# Minibinder variants against Halorubrum deoxyuridine 5'-triphosphate nucleotidohydrolase

The target was deoxyuridine 5'-triphosphate nucleotidohydrolase from Halorubrum.

Target sequence: MFDSGATVAAALDAGGADLDDEQRQPNGVDLTVGAVFEQTETGAIRRDGKRVGEREELEPEDGTYRLEAGTYVVRYGEPVRIPDDRIGFVLPRSTLLRNSCTLDTAVWDAGYEGVGEGRLDVGHAIEIEPGARIAQLVLATADHDGTYEGSYQGERL

Starting binder: GLTPKEQRQLLILQTYQRVGQQYADYLEKQPSDGEGESREKFEQFMKELMELMLINRKEDGESLFQ

A model of the two together, with the target as the first chain:
Amino acid sequence: MFDSGATVAAALDAGGADLDDEQRQPNGVDLTVGAVFEQTETGAIRRDGKRVGEREELEPEDGTYRLEAGTYVVRYGEPVRIPDDRIGFVLPRSTLLRNSCTLDTAVWDAGYEGVGEGRLDVGHAIEIEPGARIAQLVLATADHDGTYEGSYQGERL
Amino acid sequence: GLTPKEQRQLLILQTYQRVGQQYADYLEKQPSDGEGESREKFEQFMKELMELMLINRKEDGESLFQ
């Protein structure tokens, strides 16, 4: 059901990632912090439409993100191309919980190509360097029935 | 508060449940072939997910959660 890390690395390579050896794991590939955002405007979910609230990209200070308690969006450093017969799941590193943080990422559908994002909930102030590993991508077998056609196809390519 | 071991166990459980729900949602979006097939796929997925999440080096279970 789940692919080897070599197969997962091939999906990131196909998306254009430039992986370090430390990212390559037996059952997946570690994802890094590419950018951090705060949402600055109201989003909307309506019966007939939706809008993601606008957000502001944070700037690291002296090479690190110094994050106060709050909720952030993390954009990973790696583009990916999910094969048409796979779906992707992102698992958070335990060091986030040990530092009072949580991280959630939506599933990546078969055929998705782009740079993914996750919701980072910071419970206590933390320092995170750009390029630090915070999650791991794993791939599972999917039926051949569907490919990604959603709102985020090709985002950040 | 939680010990480091308990914090890691909580993360594993939370991740297992979240990813399981994501897969269940994926299966519901697929064309229905019959209820028994979807249940069997879900059960196999959850078994393999648990095995993957527990296939960690003993030091602090880290290959997946480092």

All structures and effects here were computed, and none was confirmed by experiment.

## 1. T15Q/Q21R/Q44E/L64F

T15Q/Q21R/Q44E/L64F ranked far lower than the start, which remained the working design. Binder T15, on helix 1, had rested against target P92, while Q44 grazed target M1 and the other two positions had no stable partner. The variant could not be placed reliably. Glutamine may be too long for the space beside P92, but that mutation was not isolated.

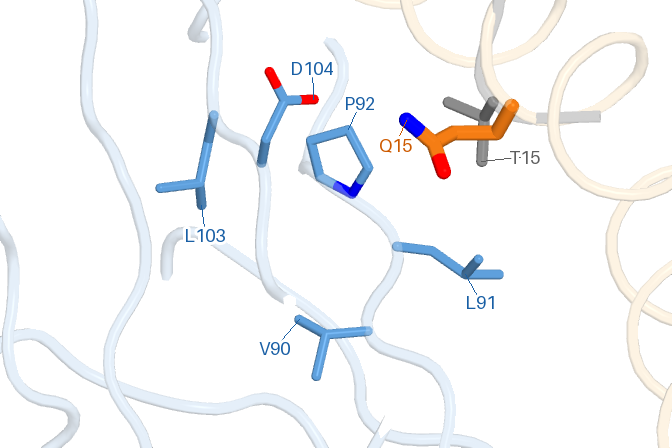
T15Q overlaid on the earlier pose near target P92 and D104, with the old side chain gray, the new one orange and target residues blue. These views use one predicted model apiece and draw its polar contacts as dashes; a bond that most other predictions lack is treated as absent in the text.

## 2. Q7F/L10V/D60W/L64S

The predicted effect of Q7F/L10V/D60W/L64S was strongly negative, and the set was dropped. None of the four original residues had held a steady contact, yet the variant had no dependable binding mode. The contacts do not explain this loss.

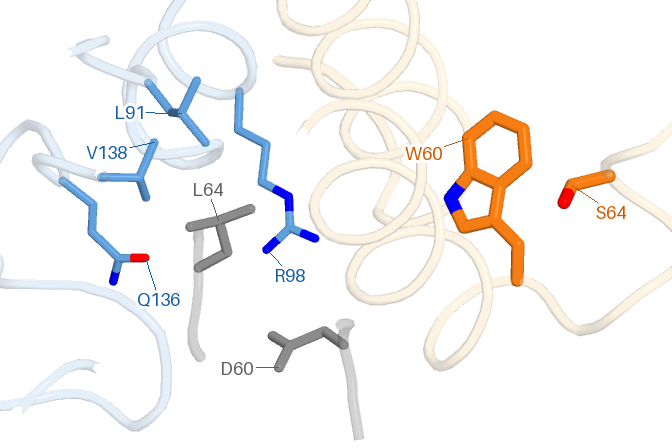
D60W/L64S overlaid on the earlier pose, with target L91, R98, Q136 and V138.

## 3. L52I

With L52I the modelled interaction got stronger, and this became the working design. On binder helix 2, leucine had touched target F2, N27 and V138, whereas isoleucine kept only F2 and N27. Elsewhere, binder K41 settled against target D143 and binder D60 against target S94. Isoleucine is similarly hydrophobic but branches closer to the backbone, so it may have let the helix seat better.

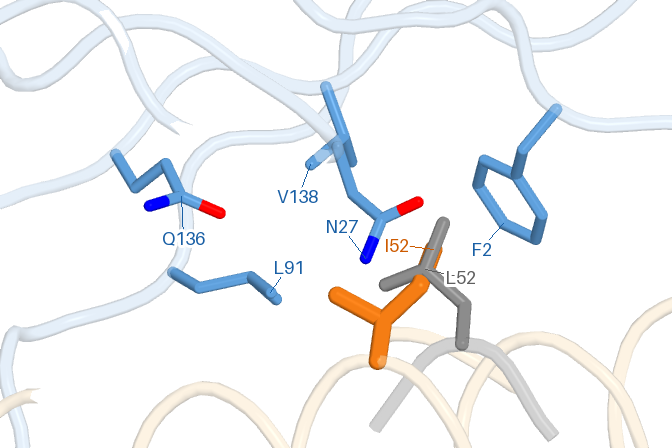
L52I beside target F2, N27 and V138.

## 4. Y23W

Y23W was predicted to diminish binding sharply, so tyrosine stayed. Binder Y23, on helix 1, had occupied a hydrophobic patch formed by target M1, I87 and F89. With tryptophan, the binder's placement became uncertain. Aromatic character alone was not enough, and the larger double ring probably fits this patch poorly.

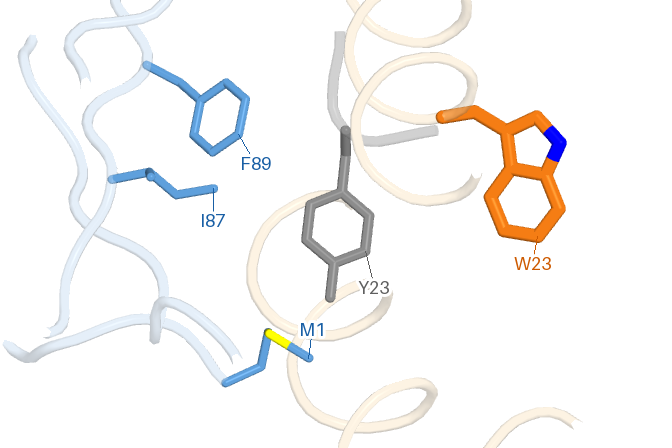
Y23W overlaid on the earlier pose among target M1, I87 and F89.

## 5. R57D

R57D ranked higher and was carried forward. The arginine on binder helix 2 had only brushed target S94. Aspartate formed a salt bridge and a backbone hydrogen bond with target R98, and binder D60 gained a hydrogen bond to the backbone of target T95. The likely benefit was electrostatic, since a positive side chain near R98 gave way to a complementary negative one.

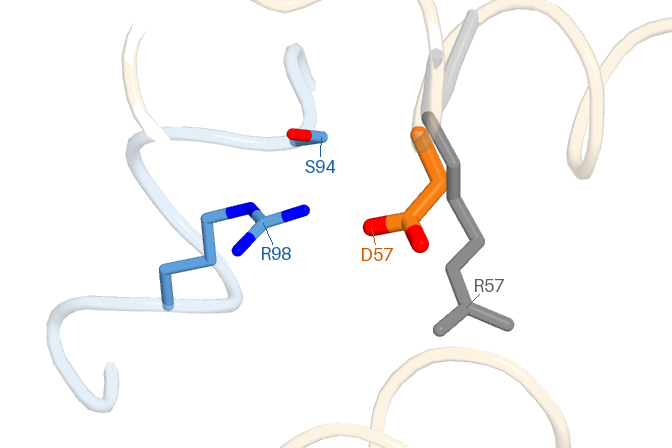
R57D with target S94 and R98.

## 6. R8L/S63Y

R8L/S63Y left the modelled interaction about the same and was not kept. On binder helix 1, leucine preserved R8's contacts with target L97 and R98 while removing a like charge near the latter. Loop position 63 skimmed R98 with either side chain. Binder E62 gained a salt bridge to R98, but hydrogen bonds from binder Q7 to target S100 and binder D57 to R98 disappeared, so gains and losses may have cancelled.

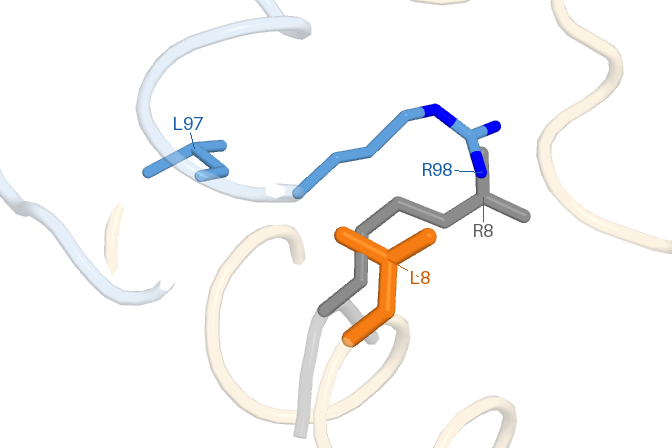
R8L beside target L97 and R98.

## 7. T15Q/D57R

The modelled interaction became much weaker with T15Q/D57R, and both mutations were discarded. The pair replaced the threonine lying against target P92 and the aspartate paired with target R98, leaving no trustworthy placement. Undoing the favorable charge swap probably contributed. T15Q had now appeared in two large losses, though never alone.

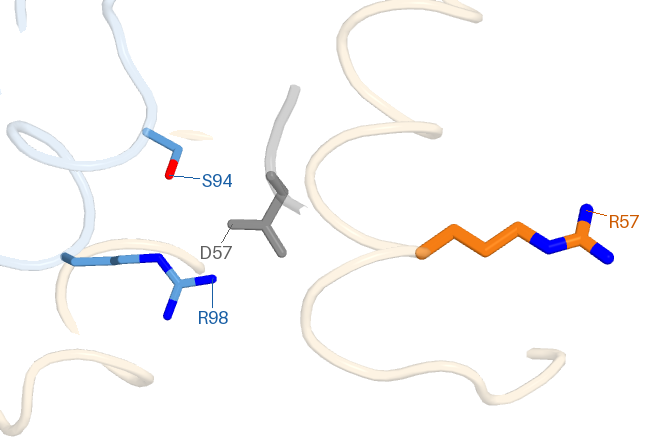
D57R overlaid on the earlier pose near target S94 and R98.

## 8. F45H

F45H ranked far lower, so phenylalanine was retained. From binder helix 2, F45 had nestled among target M1, F2, F89 and A140, while histidine reached only F2 and A140. Helix 1 was affected too: binder Q22 lost its packing with target F89 and V107, and binder Y23 traded target M1 for I87. A smaller, polar ring seems unable to hold this hydrophobic cluster together.

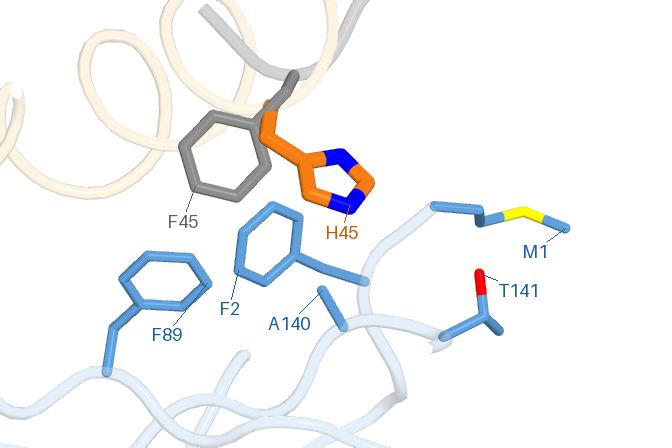
F45H among target M1, F2, F89 and A140.

## 9. Q22L/D33L

Q22L/D33L was predicted to boost binding and became the working design. Binder L22 kept glutamine's packing against target F89 and V107 but gave up its hydrogen bond to the backbone of target T105. In the binder's loop, D33 had lacked a steady partner, and L33 made slight contact with target D143. Leucine may suit the nonpolar surface facing position 22, or removing an acid near D143 may have helped. This variant could not separate the two.

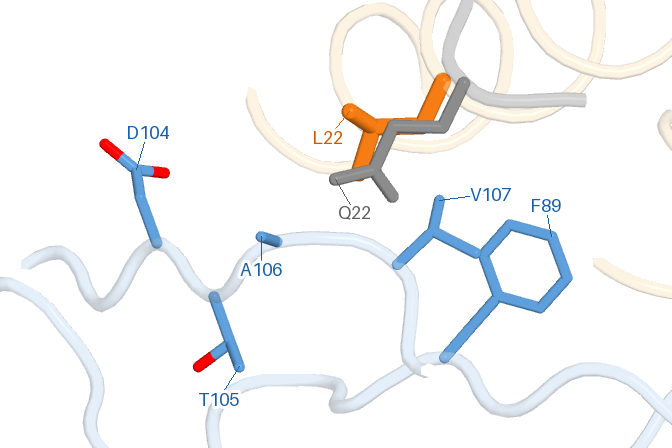
Q22L with target F89, T105 and V107.

## 10. Y23V/Q44Y

Y23V/Q44Y had a large negative predicted effect and was set aside. Binder Y23 had covered target M1, I87 and F89 and hydrogen-bonded to target D143, while binder Q44, on helix 2, lay against M1. The variant's position was too uncertain to assign contacts. Valine lacks tyrosine's reach and hydroxyl, a plausible cause, although Q44Y may share responsibility.

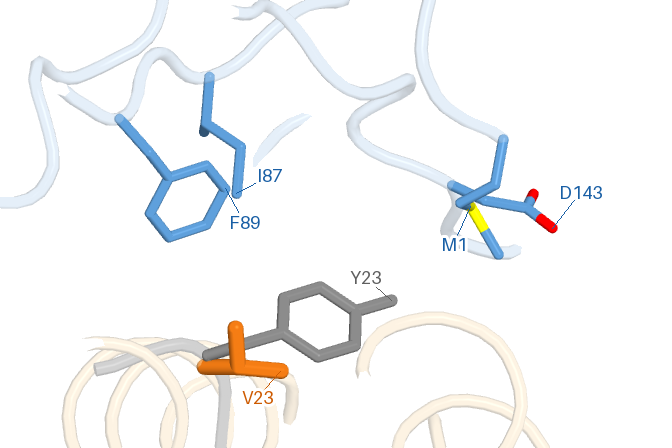
Y23V with target M1, I87, F89 and D143.

## 11. I52Y/D60H

I52Y/D60H ranked far below the working design and went no further. Binder I52 had fitted against target F2 and N27. Farther along helix 2, D60 had contacted target S94, T95 and R98, hydrogen-bonding to T95. No reliable complex emerged. Crowding by tyrosine and disruption of the polar contacts by histidine are both possible explanations.

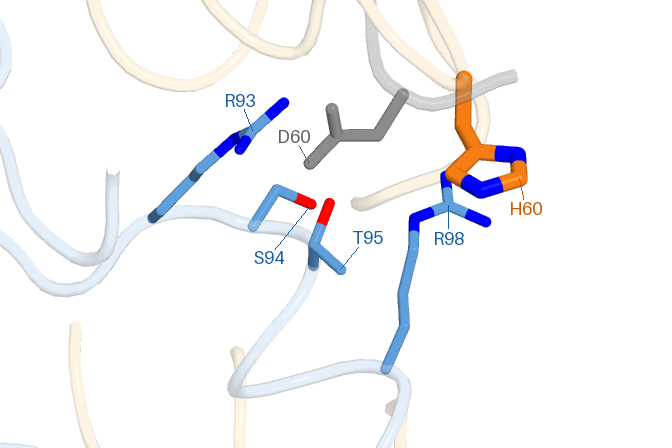
D60H overlaid on the earlier pose near target S94, T95 and R98.

## 12. R18K/L33K/Q44Y/E48V

R18K/L33K/Q44Y/E48V made the modelled interaction much weaker and was rejected. Binder R18, on helix 1, had formed a salt bridge with target D104, which lysine hardly reached. On helix 2, binder E48 had hydrogen-bonded to the backbone of target M1 and F2, whereas valine offered only packing against F2. Binder Y44 still touched M1, and K33 gained a salt bridge to target D143. The polar contacts lost at 18 and 48 probably outweighed that gain.

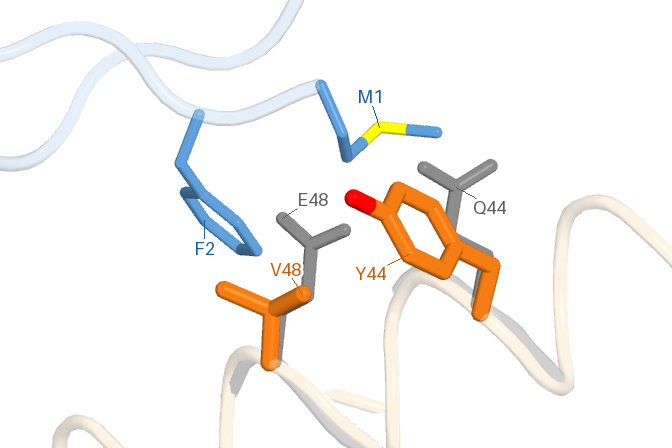
E48V/Q44Y beside target M1 and F2.

## 13. L11Y

L11Y was predicted to diminish binding, and leucine stayed. Both side chains reached target L97, S100 and T102 from binder helix 1. Farther away, binder V19 lost contact with target L91 and binder D60 lost packing and a hydrogen bond with target T95, although binder S32 gained a hydrogen bond to target D145. The rigid ring may have nudged the binder out of its preferred seat.

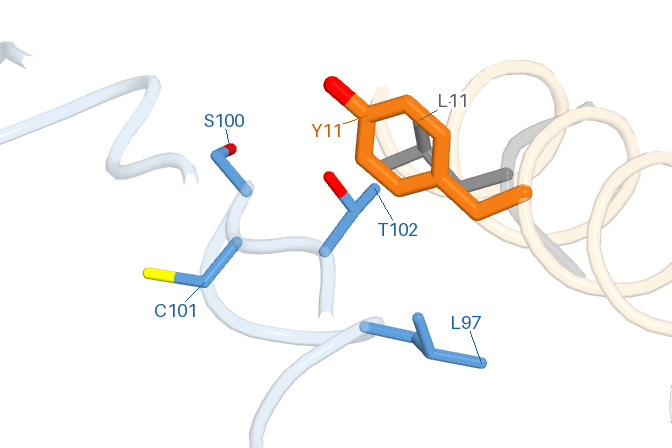
L11Y among target L97, S100 and T102.

## 14. Q7R/R8A/L22Q/S32K

The predicted effect of Q7R/R8A/L22Q/S32K was positive, and all four mutations entered the working design. Binder R7 reached target S100, where Q7 had no steady contact at this stage. Binder A8 still touched target R98, now without a positive charge. Binder Q22 restored the hydrogen bond to the backbone of target T105, while loop residue K32 lost serine's faint contact with target H144.

Binder R18 also gained a hydrogen bond to the backbone of target L103. No single mutation can take the credit, and both leucine and glutamine at 22 had now featured in higher-ranking variants.

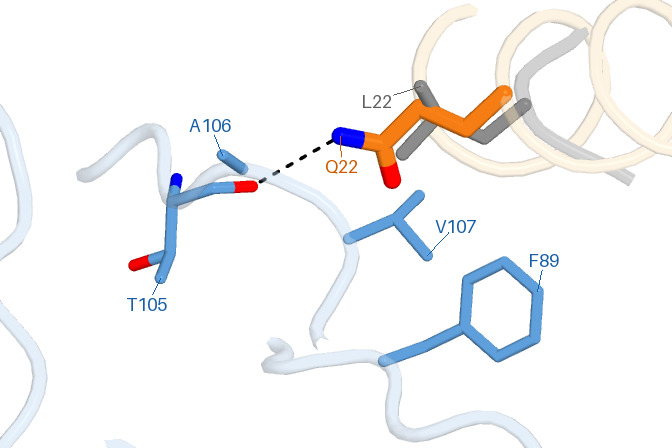
L22Q with target F89, T105 and V107.

## 15. K32S/S38K

K32S/S38K ranked about level with the working design and was not adopted. Neither binder position, 32 in the loop or 38 on helix 2, engaged the target steadily before or after, consistent with the neutral result.

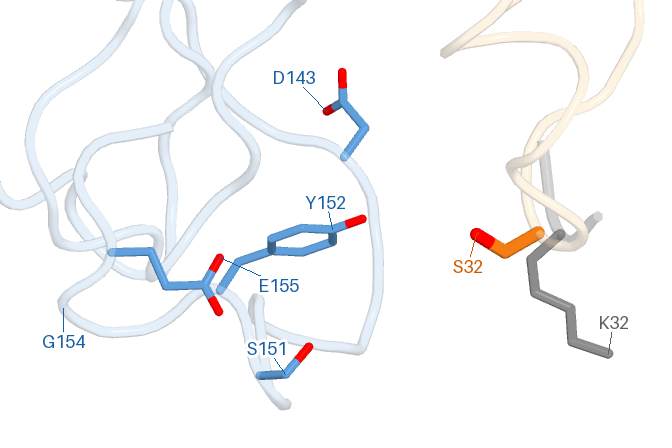
K32S with target D143, Y152 and E155.

## 16. D60T

Predicted binding hardly changed with D60T, so aspartate remained. Binder D60 had hydrogen-bonded to target S94 and T95, while threonine simply leaned against target T95 and R98. Either those bonds contributed little or the packing compensated. A negative charge was apparently not required here.

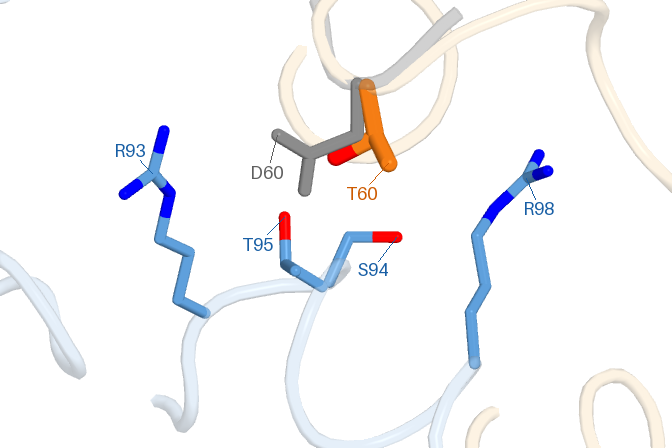
D60T beside target S94, T95 and R98.

## 17. S38K

On its own, S38K had a neutral predicted effect and was left out. Neither side chain found a stable target partner. Binder F45 lost its contact with target A140, at no evident cost.

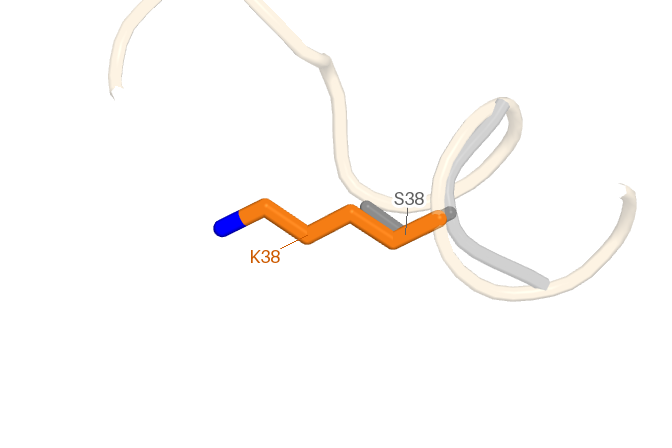
S38K, with no target residue close enough to draw.

## 18. L11R

L11R ranked about the same, leaving the working design unchanged. Arginine maintained leucine's contacts with target L97, S100 and T102 and added a hydrogen bond to the L97 backbone. Binder D57 also regained its backbone hydrogen bond with target R98. Arginine's flexible stem can probably stand in for leucine, suggesting that tyrosine's difficulty here was shape more than size.

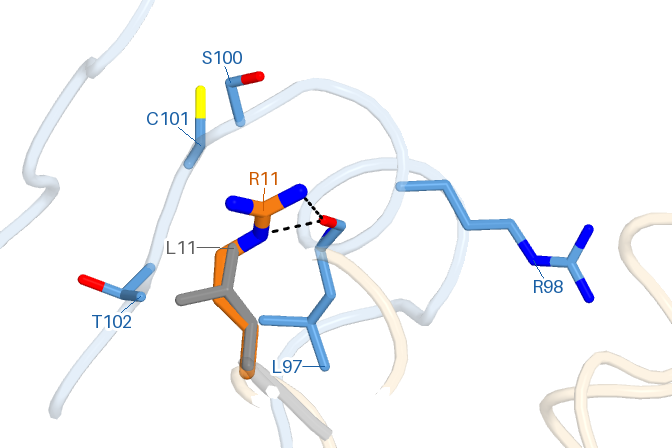
L11R among target L97, R98, S100 and T102.

## The resulting design and what the predictions favor

Variant 14 was the best overall and ranked far higher than the start. It carried Q7R/R8A/S32K/D33L/L52I/R57D.

Final binder: GLTPKERAQLLILQTYQRVGQQYADYLEKQPKLGEGESREKFEQFMKELMEIMLINDKEDGESLFQ

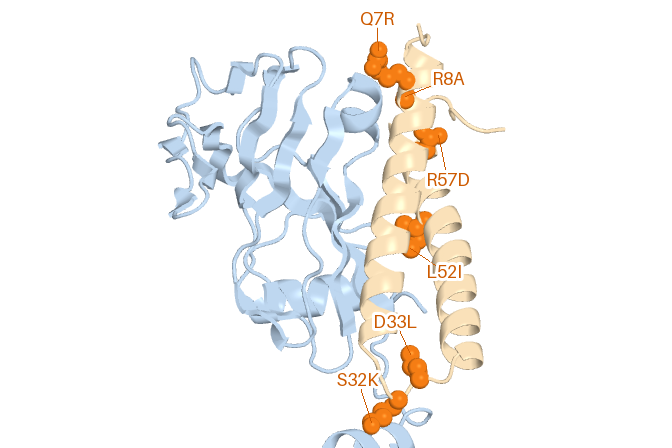
The final complex, with the target pale blue, the binder pale orange and side chains that differ from the start as orange spheres.

The predictions favor a closely fitted hydrophobic center over target M1, F2 and F89, built from binder Y23, F45 and I52. Tryptophan at 23 and histidine at 45 were each very costly alone, while isoleucine at 52 outranked leucine.

Around that center, they favor complementary polar groups, most clearly aspartate at binder 57 facing target R98. Binder R18 against target D104, E48 against the target's N-terminal backbone and the compact T15 against target P92 also look worth keeping, although each was changed only in combination.

Other binder positions allow more freedom: leucine or arginine at 11, glutamine or leucine at 22, aspartate or threonine at 60, and serine or lysine at 32 and 38. For predicted binding, the things to avoid are resizing the ring at 23, making 45 polar, putting tyrosine at 11 and returning a positive charge to 57.